# Shaping a nanobody against a DUF4898 protein

A tyrosine on a β-strand marks this site on the target, a DUF4898 domain-containing protein from Sulfurisphaera. The starting nanobody pairs its CDR3 backbone with that strand and reaches the helices on either side, one offering leucines and the other a lysine. All structures and all gains or losses in binding here come from computation, with no experiment to confirm them.

Target sequence: MVNVESIESSITELLKLYDCKDCHIVNFILIKDIYRFFKFVFDNESTKFIVILPSSNRELEKIIKDIGKNKVRVFYSIDLKENSFIICFCNK

Starting nanobody: EVQLVESGGGLVQPGGSLRLSCAASGRTSSIKIMAWFRQAPGQEREFVAGIFLSGGRTLYADSVRGRFTNSRDNSKNTLYLQMNSLRAEDTAVYYCAAVKISLDGLIPTDEEYDYWGQGTLVTVSS

Modelled complex:
Amino acid sequence: MVNVESIESSITELLKLYDCKDCHIVNFILIKDIYRFFKFVFDNESTKFIVILPSSNRELEKIIKDIGKNKVRVFYSIDLKENSFIICFCNK
Amino acid sequence: EVQLVESGGGLVQPGGSLRLSCAASGRTSSIKIMAWFRQAPGQEREFVAGIFLSGGRTLYADSVRGRFTNSRDNSKNTLYLQMNSLRAEDTAVYYCAAVKISLDGLIPTDEEYDYWGQGTLVTVSS
């Protein structure tokens, strides 16, 4: 189980620093086509995104950055479980 | 304002060891996270290891976990990367990086770092 308290503290700081409204925990094992998922999510010219990954998922980092380009920032979490990521919708 | 200088790179045989150093100078009190990245020819720069300067917690890329150890000497503002059991795929230019903004429990990827060193070349070859 993910440490909700540690992750909530980090999310609160992200919400403040980058003016983010919503953050969601996603289990990426349940996503059949991860590339199409992020293409759909990042198809918004005015929205910025923060994605928080477990440290072991460099392939997902590459996919996310390739699709999102300057619309996304990526961070690694020490506490996040290997099969999850967090995505936040931000103004900055 | 903050300057980072790497040293310790060189030529080593597979299975060998090297210790990299990153000396930080200038207004270092503002630095919250330091990290090592590496870039092999024709490849994108990749995260290797990071450390929160408050508390000393570390994070390693899977490819180096168990072989590389991040440590620091607070009295000298120096970050070390001990690299053991080196493999040919570890050949790269290794960069030290630092960031002022700390998000508790989060280590940024390369676009978020404020300061970078010049790099030190590590070659693993027989």

Numbering runs sequentially along each chain rather than following an antibody scheme. Each candidate is built from and compared with the reference, the best design so far. Changed residues always belong to the binder, and the partners they touch belong to the target.

## Candidate 1

The changes are leucine 59 to arginine, isoleucine 101 to arginine and glutamate 112 to threonine. Leu59 rests on Ser55, Tyr76 and Ile78, Ile101 touches Leu17, and Glu112 forms a salt bridge with Arg73.

The set is predicted to be very harmful, and no reliable pose emerges. Putting charges at two largely hydrophobic contacts while removing an ion pair plausibly explains it.

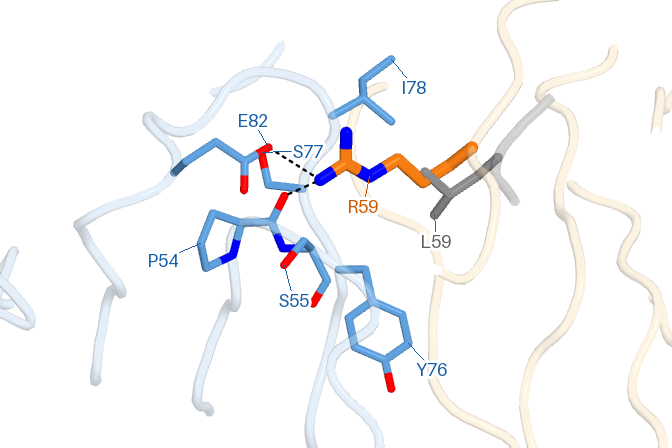
Leucine 59 to arginine near Ser55, Tyr76 and Ile78, with the old side chain gray, the new one orange and target residues blue. In every panel, a dashed line is a polar contact in that particular model; the discussion ignores those that don't recur across predictions.

## Candidate 2

Here leucine 59 goes to tyrosine, leucine 106 to tyrosine and glutamate 111 to phenylalanine. Leu59 covers Tyr76 and Ile78, Leu106 nestles among Ser10, Leu14, Ile52, Phe75 and Ser77, and Glu111 pairs with Lys65.

The prediction is strongly harmful, with the binder's placement uncertain. Burying a tyrosine hydroxyl at 106 could be costly, though the other changes may matter as much.

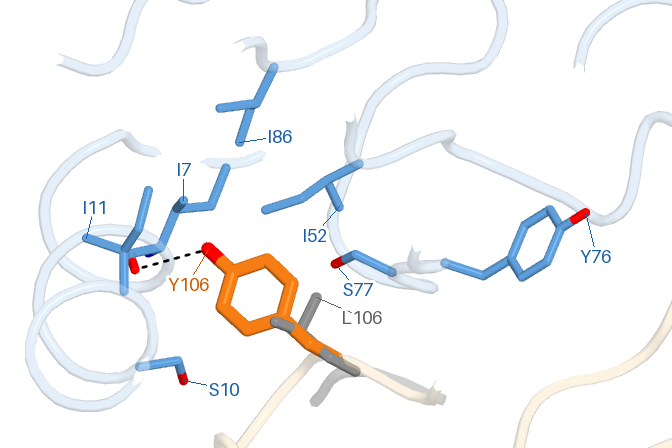
Leucine 106 to tyrosine among Ser10, Ile11 and Ile52.

## Candidate 3

This one takes leucine 103 to glutamine and threonine 109 to isoleucine. Leu103 contacts Glu13, Leu14 and Phe75. Thr109 lies against Glu61, Val74 and Tyr76, hydrogen bonding to Lys65 and the Val74 backbone.

Together they are predicted to be severely harmful. The model settles on no dependable complex, perhaps because isoleucine lacks the hydroxyl that serves those polar partners.

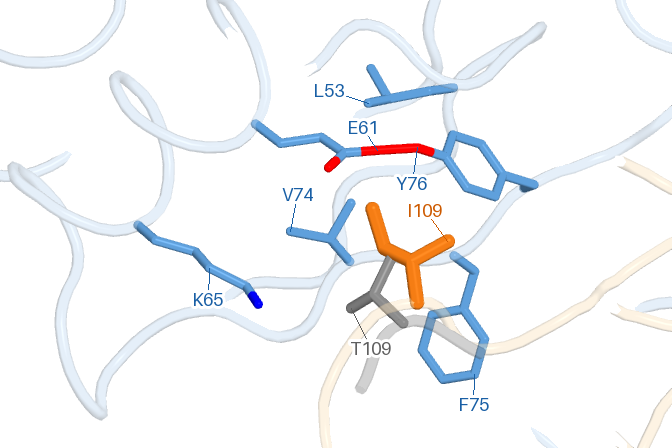
Threonine 109 to isoleucine beside Glu61, Lys65 and Val74.

## Candidate 4

Glycine 105 becomes asparagine, leucine 106 serine and glutamate 111 tryptophan. Gly105 makes a backbone hydrogen bond with Ile78, Leu106 sits between helix and strand, and Glu111 bridges to Lys65.

These changes look very harmful in the prediction, which gives no trustworthy pose. Serine is probably too small and polar to replace leucine against Leu14 and Ile52.

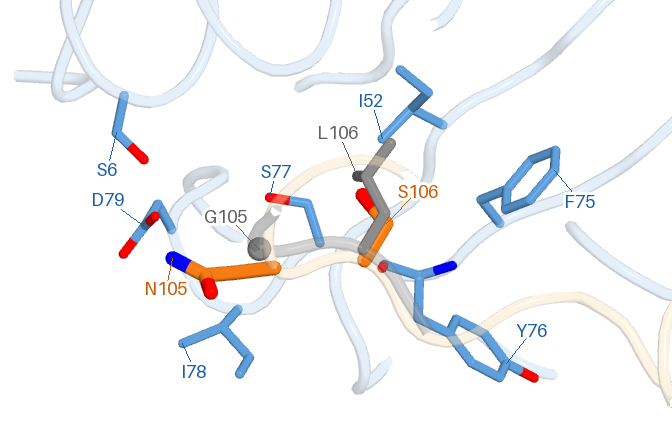
Leucine 106 to serine and glycine 105 to asparagine near Ile52 and Ile78, laid onto the reference pose.

## Candidate 5

Next come leucine 103 to histidine and glutamate 111 to aspartate, affecting the packing on Glu13, Leu14 and Phe75 and the Lys65 salt bridge.

The pair is predicted to be harmless but no better, so the reference stays. His103 keeps only Leu14, Asp111 has no lasting partner, and backbone bonds to Ser10 and Ile78 disappear. The contacts do not explain why these losses cost so little.

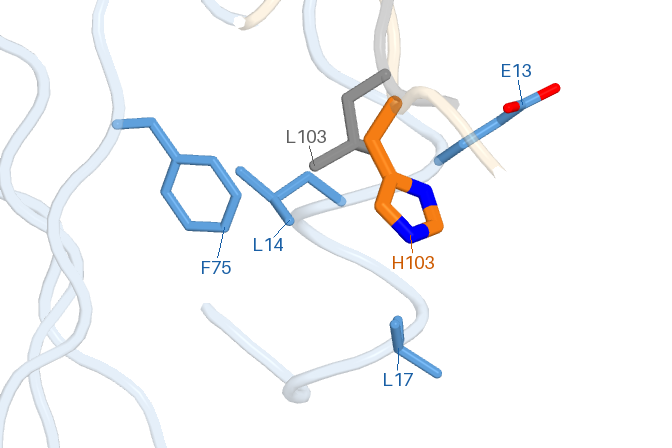
Leucine 103 to histidine near Glu13, Leu14 and Phe75.

## Candidate 6

The changes are aspartate 104 to arginine and aspartate 110 to glutamate. Asp104 has a backbone hydrogen bond with Ser10, and Asp110 a salt bridge with Lys65.

This is predicted to be helpful, and both carry forward. Arg104 keeps the Ser10 bond and adds a salt bridge with Glu13, while Glu110 only grazes Lys65. Replacing a negative charge with a positive one near Glu13 is the likelier benefit, though it is not tested alone.

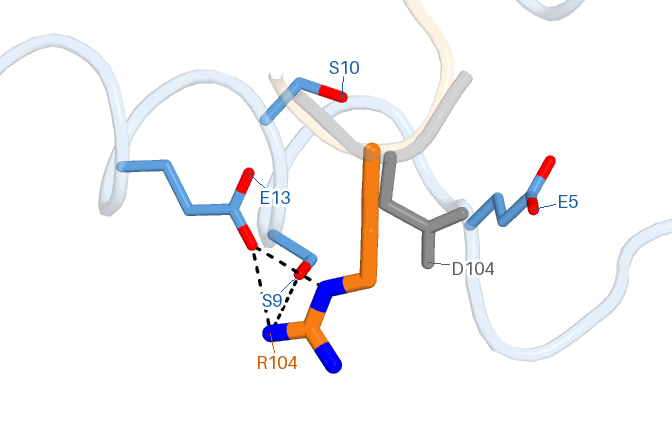
Aspartate 104 to arginine beside Ser10 and Glu13.

## Candidate 7

Arginine 57 goes to threonine, arginine 104 to glutamate and leucine 106 to methionine. Arg57 touches Ile78 and pairs with Asp79, Arg104 pairs with Glu13, and Leu106 contacts Ser10, Leu14, Ile52 and Ser77.

The combination is predicted to be harmful. Met106 additionally reaches Ile11, but both salt bridges vanish and CDR2 largely lets go of Ile78. Those losses probably outweigh the extra packing.

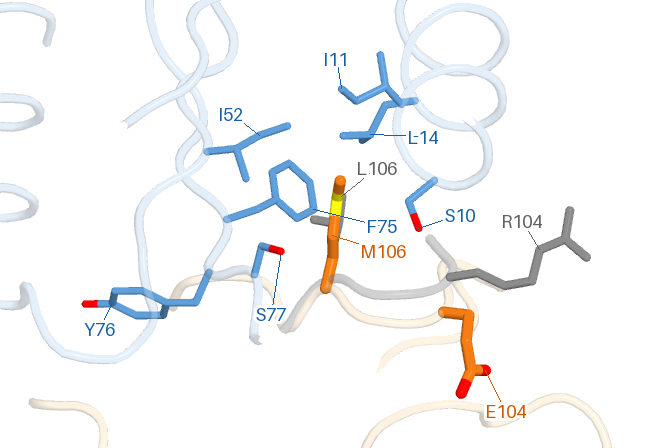
Leucine 106 to methionine and arginine 104 to glutamate, with Ser10, Ile11, Leu14 and Ile52.

## Candidate 8

This candidate changes arginine 104 to methionine and proline 108 to histidine. Arg104 engages Ser10 and Glu13, and Pro108 lies on Phe75.

A very harmful effect is predicted, with no credible docking. Methionine cannot form the ion pair, and losing proline may loosen the loop where it follows the strand.

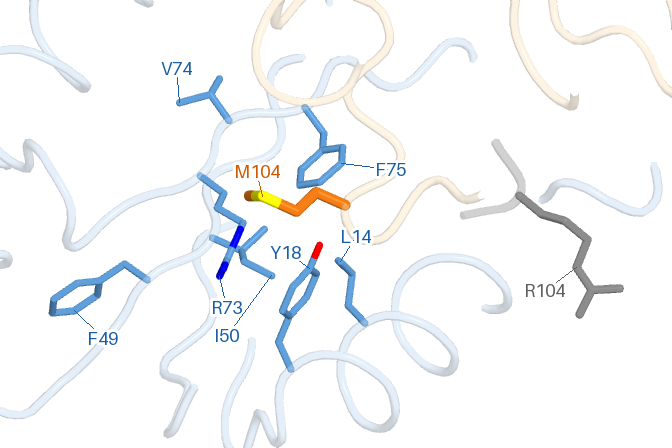
Arginine 104 to methionine, laid onto the reference pose, with Leu14, Tyr18 and Phe75 drawn.

## Candidate 9

Serine 54 becomes arginine and isoleucine 107 leucine. Ser54 has no persistent contact, while Ile107 pairs its backbone with Tyr76.

The predicted effect is harmful. Arg54 finds no partner and Leu107 keeps the backbone bond, but binder Glu46 loses its bridge to Arg58 and binder Leu59 leaves Tyr76. Possibly the β-branched isoleucine holds a strand-like shape better.

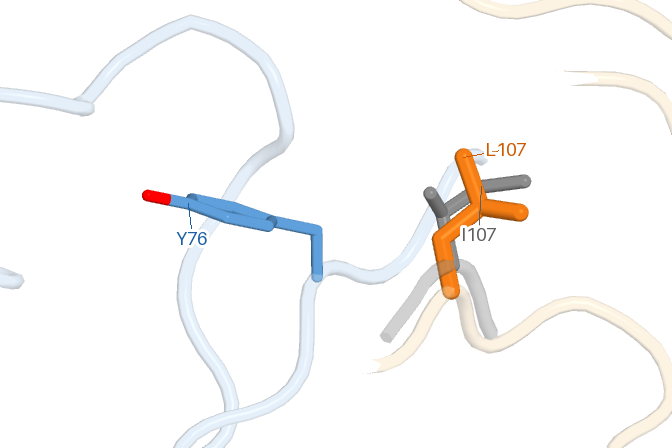
Isoleucine 107 to leucine beside Tyr76.

## Candidate 10

Here leucine 106 goes to methionine, proline 108 to arginine and glutamate 111 to valine. Leu106 contacts Leu14 and Ile52, Pro108 touches Phe75, and Glu111 pairs with Lys65 while lying near the like-charged Glu61.

The trio is predicted to be highly harmful, leaving the pose unresolved. Met106 appears in a docked model in candidate 7, so suspicion falls more on the other two changes, especially the lost proline.

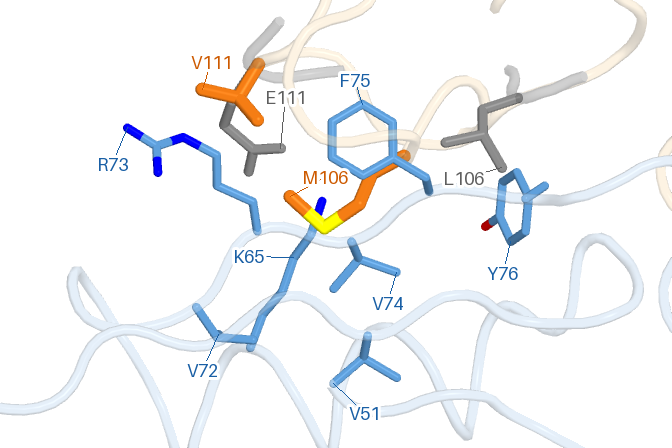
Leucine 106 to methionine and glutamate 111 to valine, laid onto the reference pose, with Lys65, Arg73 and Phe75.

## Candidate 11

The changes are glycine 105 to tyrosine, isoleucine 107 to tyrosine and glutamate 112 to serine. Gly105 and Ile107 make backbone bonds with Ile78 and Tyr76, and Glu112 touches Phe75 and bridges to Arg73.

They are predicted to be very harmful, and no convincing complex forms. Two large rings may crowd the strand pairing just as an ion pair is removed.

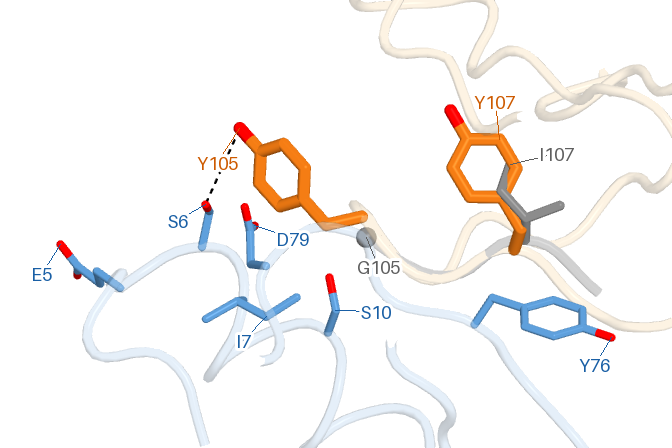
Glycine 105 and isoleucine 107 to tyrosine, near Ser6, Ser10 and Tyr76.

## Candidate 12

Serine 54, which has no regular partner, becomes lysine, as does glutamate 112, the partner of Arg73.

Prediction marks this as strongly harmful, with no well-defined pose. Repulsion between Lys112 and target Arg73 is the simplest interpretation.

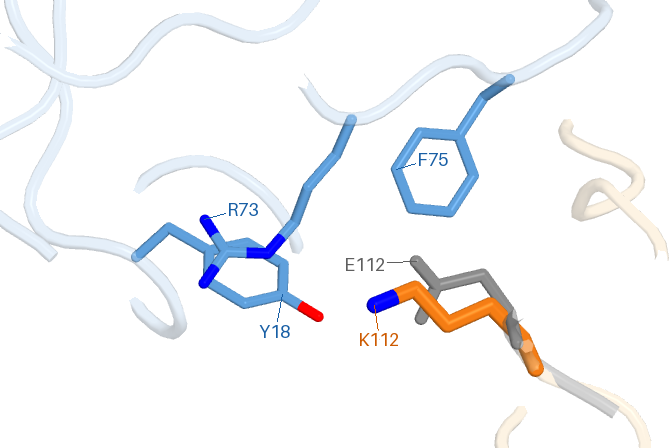
Glutamate 112 to lysine near Tyr18, Arg73 and Phe75.

## Candidate 13

This one takes phenylalanine 52 to leucine and threonine 109 to serine. Phe52 rests on Ile78, and Thr109 bonds to Lys65 and Val74 while touching Glu61 and Tyr76.

The pair is predicted to be helpful and joins the reference. Leu52 still covers Ile78, Ser109 keeps the hydrogen bonds without touching Glu61, and binder Ile107 now packs against Tyr76. Smaller side chains may let the surfaces settle closer.

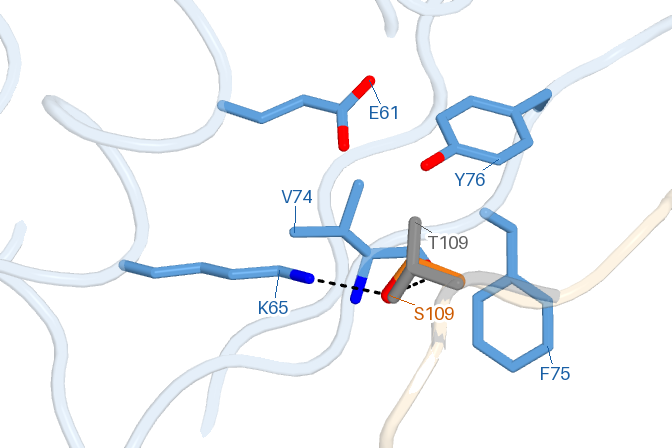
Threonine 109 to serine beside Glu61, Lys65 and Val74.

## Candidate 14

Leucine 52, against Ile78, becomes isoleucine, and serine 109, bonded to Lys65 and Val74, returns to threonine.

This is predicted to be harmless, with no gain, and is not kept. Both positions retain their partners and Thr109 regains Glu61, though binder Arg104 loses its Glu13 bridge. Either hydroxyl residue seems acceptable, hinting that the previous gain owes something to position 52.

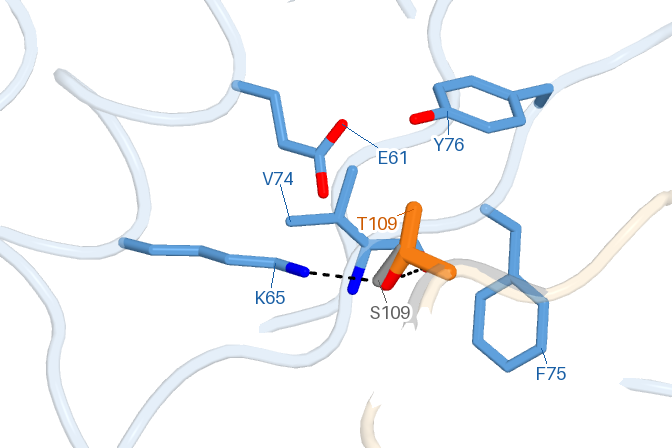
Serine 109 to threonine near Lys65, Val74 and Tyr76.

## Candidate 15

Serine 109 goes to isoleucine and glutamate 112 to aspartate. Ser109 hydrogen bonds to Lys65 and Val74, and Glu112 pairs with Arg73.

The outcome is predicted to be very harmful. Ile109 keeps the backbone pairing with Val74 but loses both side-chain hydrogen bonds, and Asp112 merely brushes Tyr18 and Phe75. The hydroxyl and glutamate's longer reach may both matter.

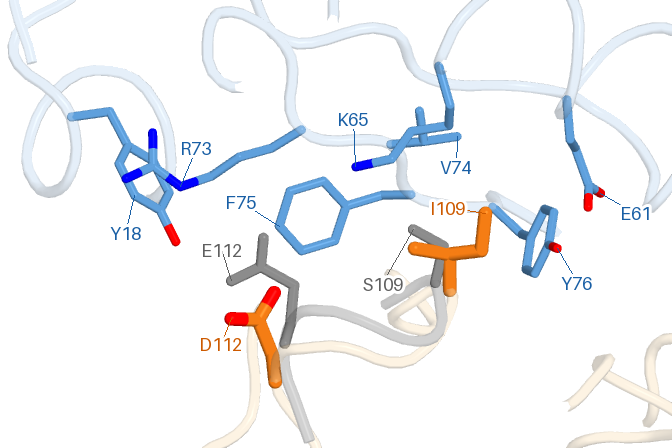
Serine 109 to isoleucine and glutamate 112 to aspartate, with Lys65, Arg73 and Val74.

## Candidate 16

The changes are glycine 55 to serine, valine 99 to phenylalanine and leucine 106 to phenylalanine. Gly55 and Val99 have no stable contacts, while Leu106 touches Ser10, Leu14 and Ser77.

The set is predicted to be helpful, and all three are kept. Phe106 adds Ile11 and Ile52, Phe99 skims Leu17, Tyr18 and Phe75, and binder Ser55 remains unpartnered. Better filling of the hydrophobic pocket at 106 is a plausible reason, though no candidate isolates it.

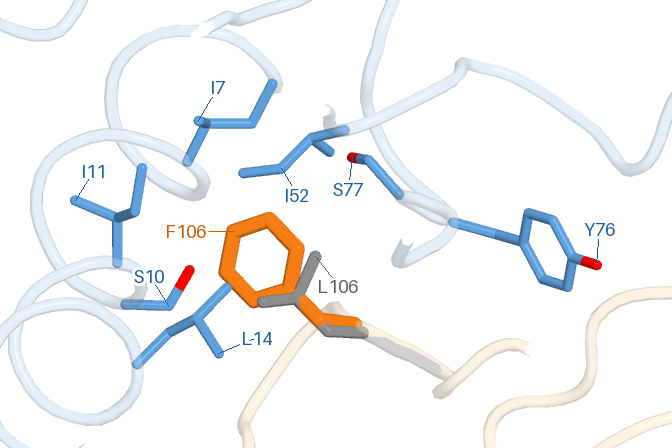
Leucine 106 to phenylalanine among Ile11, Leu14 and Ile52.

## Candidate 17

Leucine 59 becomes glutamate and glutamate 110 aspartate. Leu59 lies on Tyr76 and Ile78, and Glu110 hardly reaches Lys65.

These are predicted to be very harmful. Glu59 hydrogen bonds to target Ser55 but leaves Tyr76, and Asp110 restores the Lys65 bridge. Since earlier references carry Asp110, a charge on the hydrophobic patch is the likelier cause.

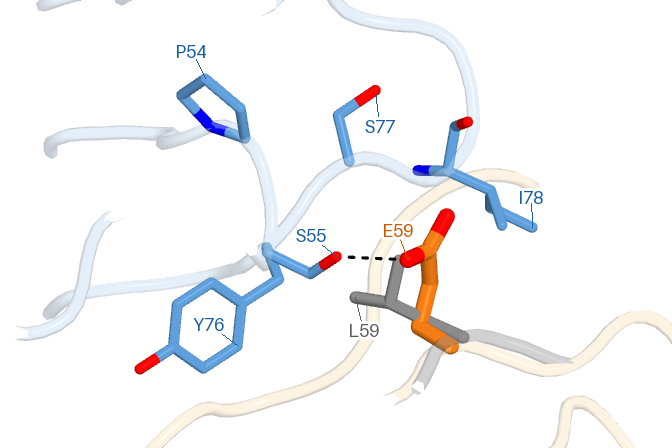
Leucine 59 to glutamate near Ser55, Tyr76 and Ile78.

## Candidate 18

Phenylalanine 106 and serine 109 both become glycine. The first fills the pocket by Ile11, Leu14 and Ile52, and the second bonds to Lys65 and Val74.

A severely harmful result is predicted, without a reliable pose. Removing both side chains probably empties the pocket and leaves the loop too flexible.

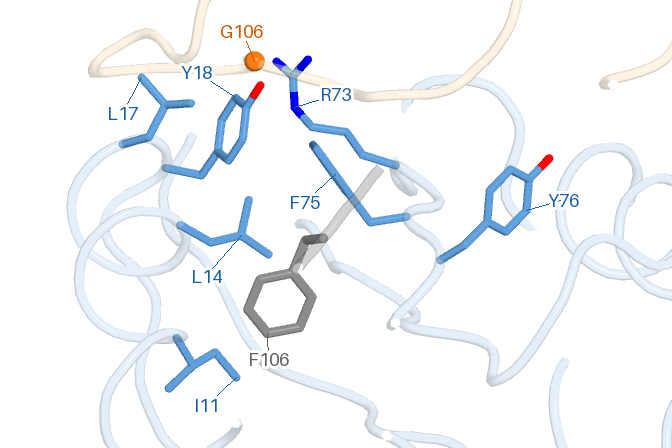
Phenylalanine 106 to glycine, laid onto the reference pose, with Ile11, Leu14 and Phe75.

## Candidate 19

Phenylalanine 99 goes to glycine, serine 109 to leucine and glutamate 111 to aspartate. Phe99 lightly touches Leu17, Tyr18 and Phe75, Ser109 bonds to Lys65 and Val74, and Glu111 pairs with Lys65.

This is predicted to be highly harmful. Asp111 keeps its bridge, but Gly99 has no steady contact, Leu109 lacks the hydroxyl bonds, and binder Gly105 unpairs from Ile78. The missing hydroxyl is again a likely contributor.

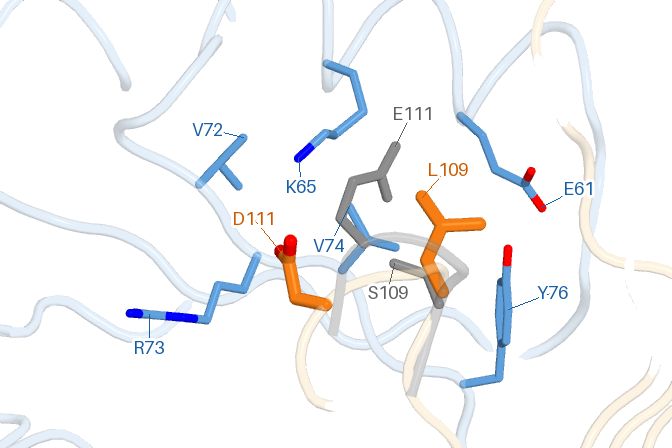
Serine 109 to leucine and glutamate 111 to aspartate near Glu61, Lys65 and Arg73.

## What this target wants

Candidate 16 is the best overall, predicted to bind far better than the start and with a confidently modelled interface. It carries Leu52, Ser55, Phe99, Arg104, Phe106, Ser109 and Glu110.

Final nanobody: EVQLVESGGGLVQPGGSLRLSCAASGRTSSIKIMAWFRQAPGQEREFVAGILLSSGRTLYADSVRGRFTNSRDNSKNTLYLQMNSLRAEDTAVYYCAAFKISLRGFIPSEEEYDYWGQGTLVTVSS

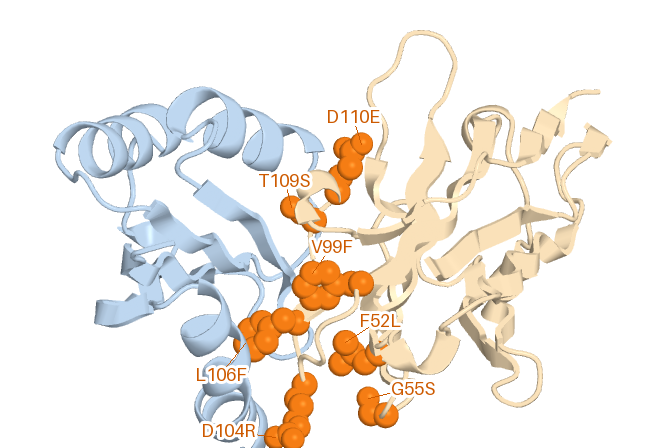
The whole final complex, target pale blue and binder pale orange, with side chains that differ from the start as orange spheres.

The predictions favor a CDR3 whose Gly105, Ile107 and Ser109 pair backbone to backbone with target Ile78, Tyr76 and Val74, with binder Pro108 resting on Phe75. Position 109 suits a small hydroxyl residue, serine or threonine. Position 106 suits a large nonpolar side chain, with phenylalanine reaching target Ile11, Leu14 and Ile52. Aliphatic residues at binder positions 52 and 59 cover target Ile78 and Tyr76.

Around that core, the models favor complementary charges: binder Arg104 with Glu13, Arg57 with Asp79, and Glu112 with Arg73. The acids at 110 and 111 look more forgiving.

Since changes always come in groups, individual blame remains an inference. Still, the predictions argue against charge at 59, tiny or polar residues at 106, losing the hydroxyl at 109, replacing Gly105, Ile107 or Pro108, and shortening or reversing the acid at 112.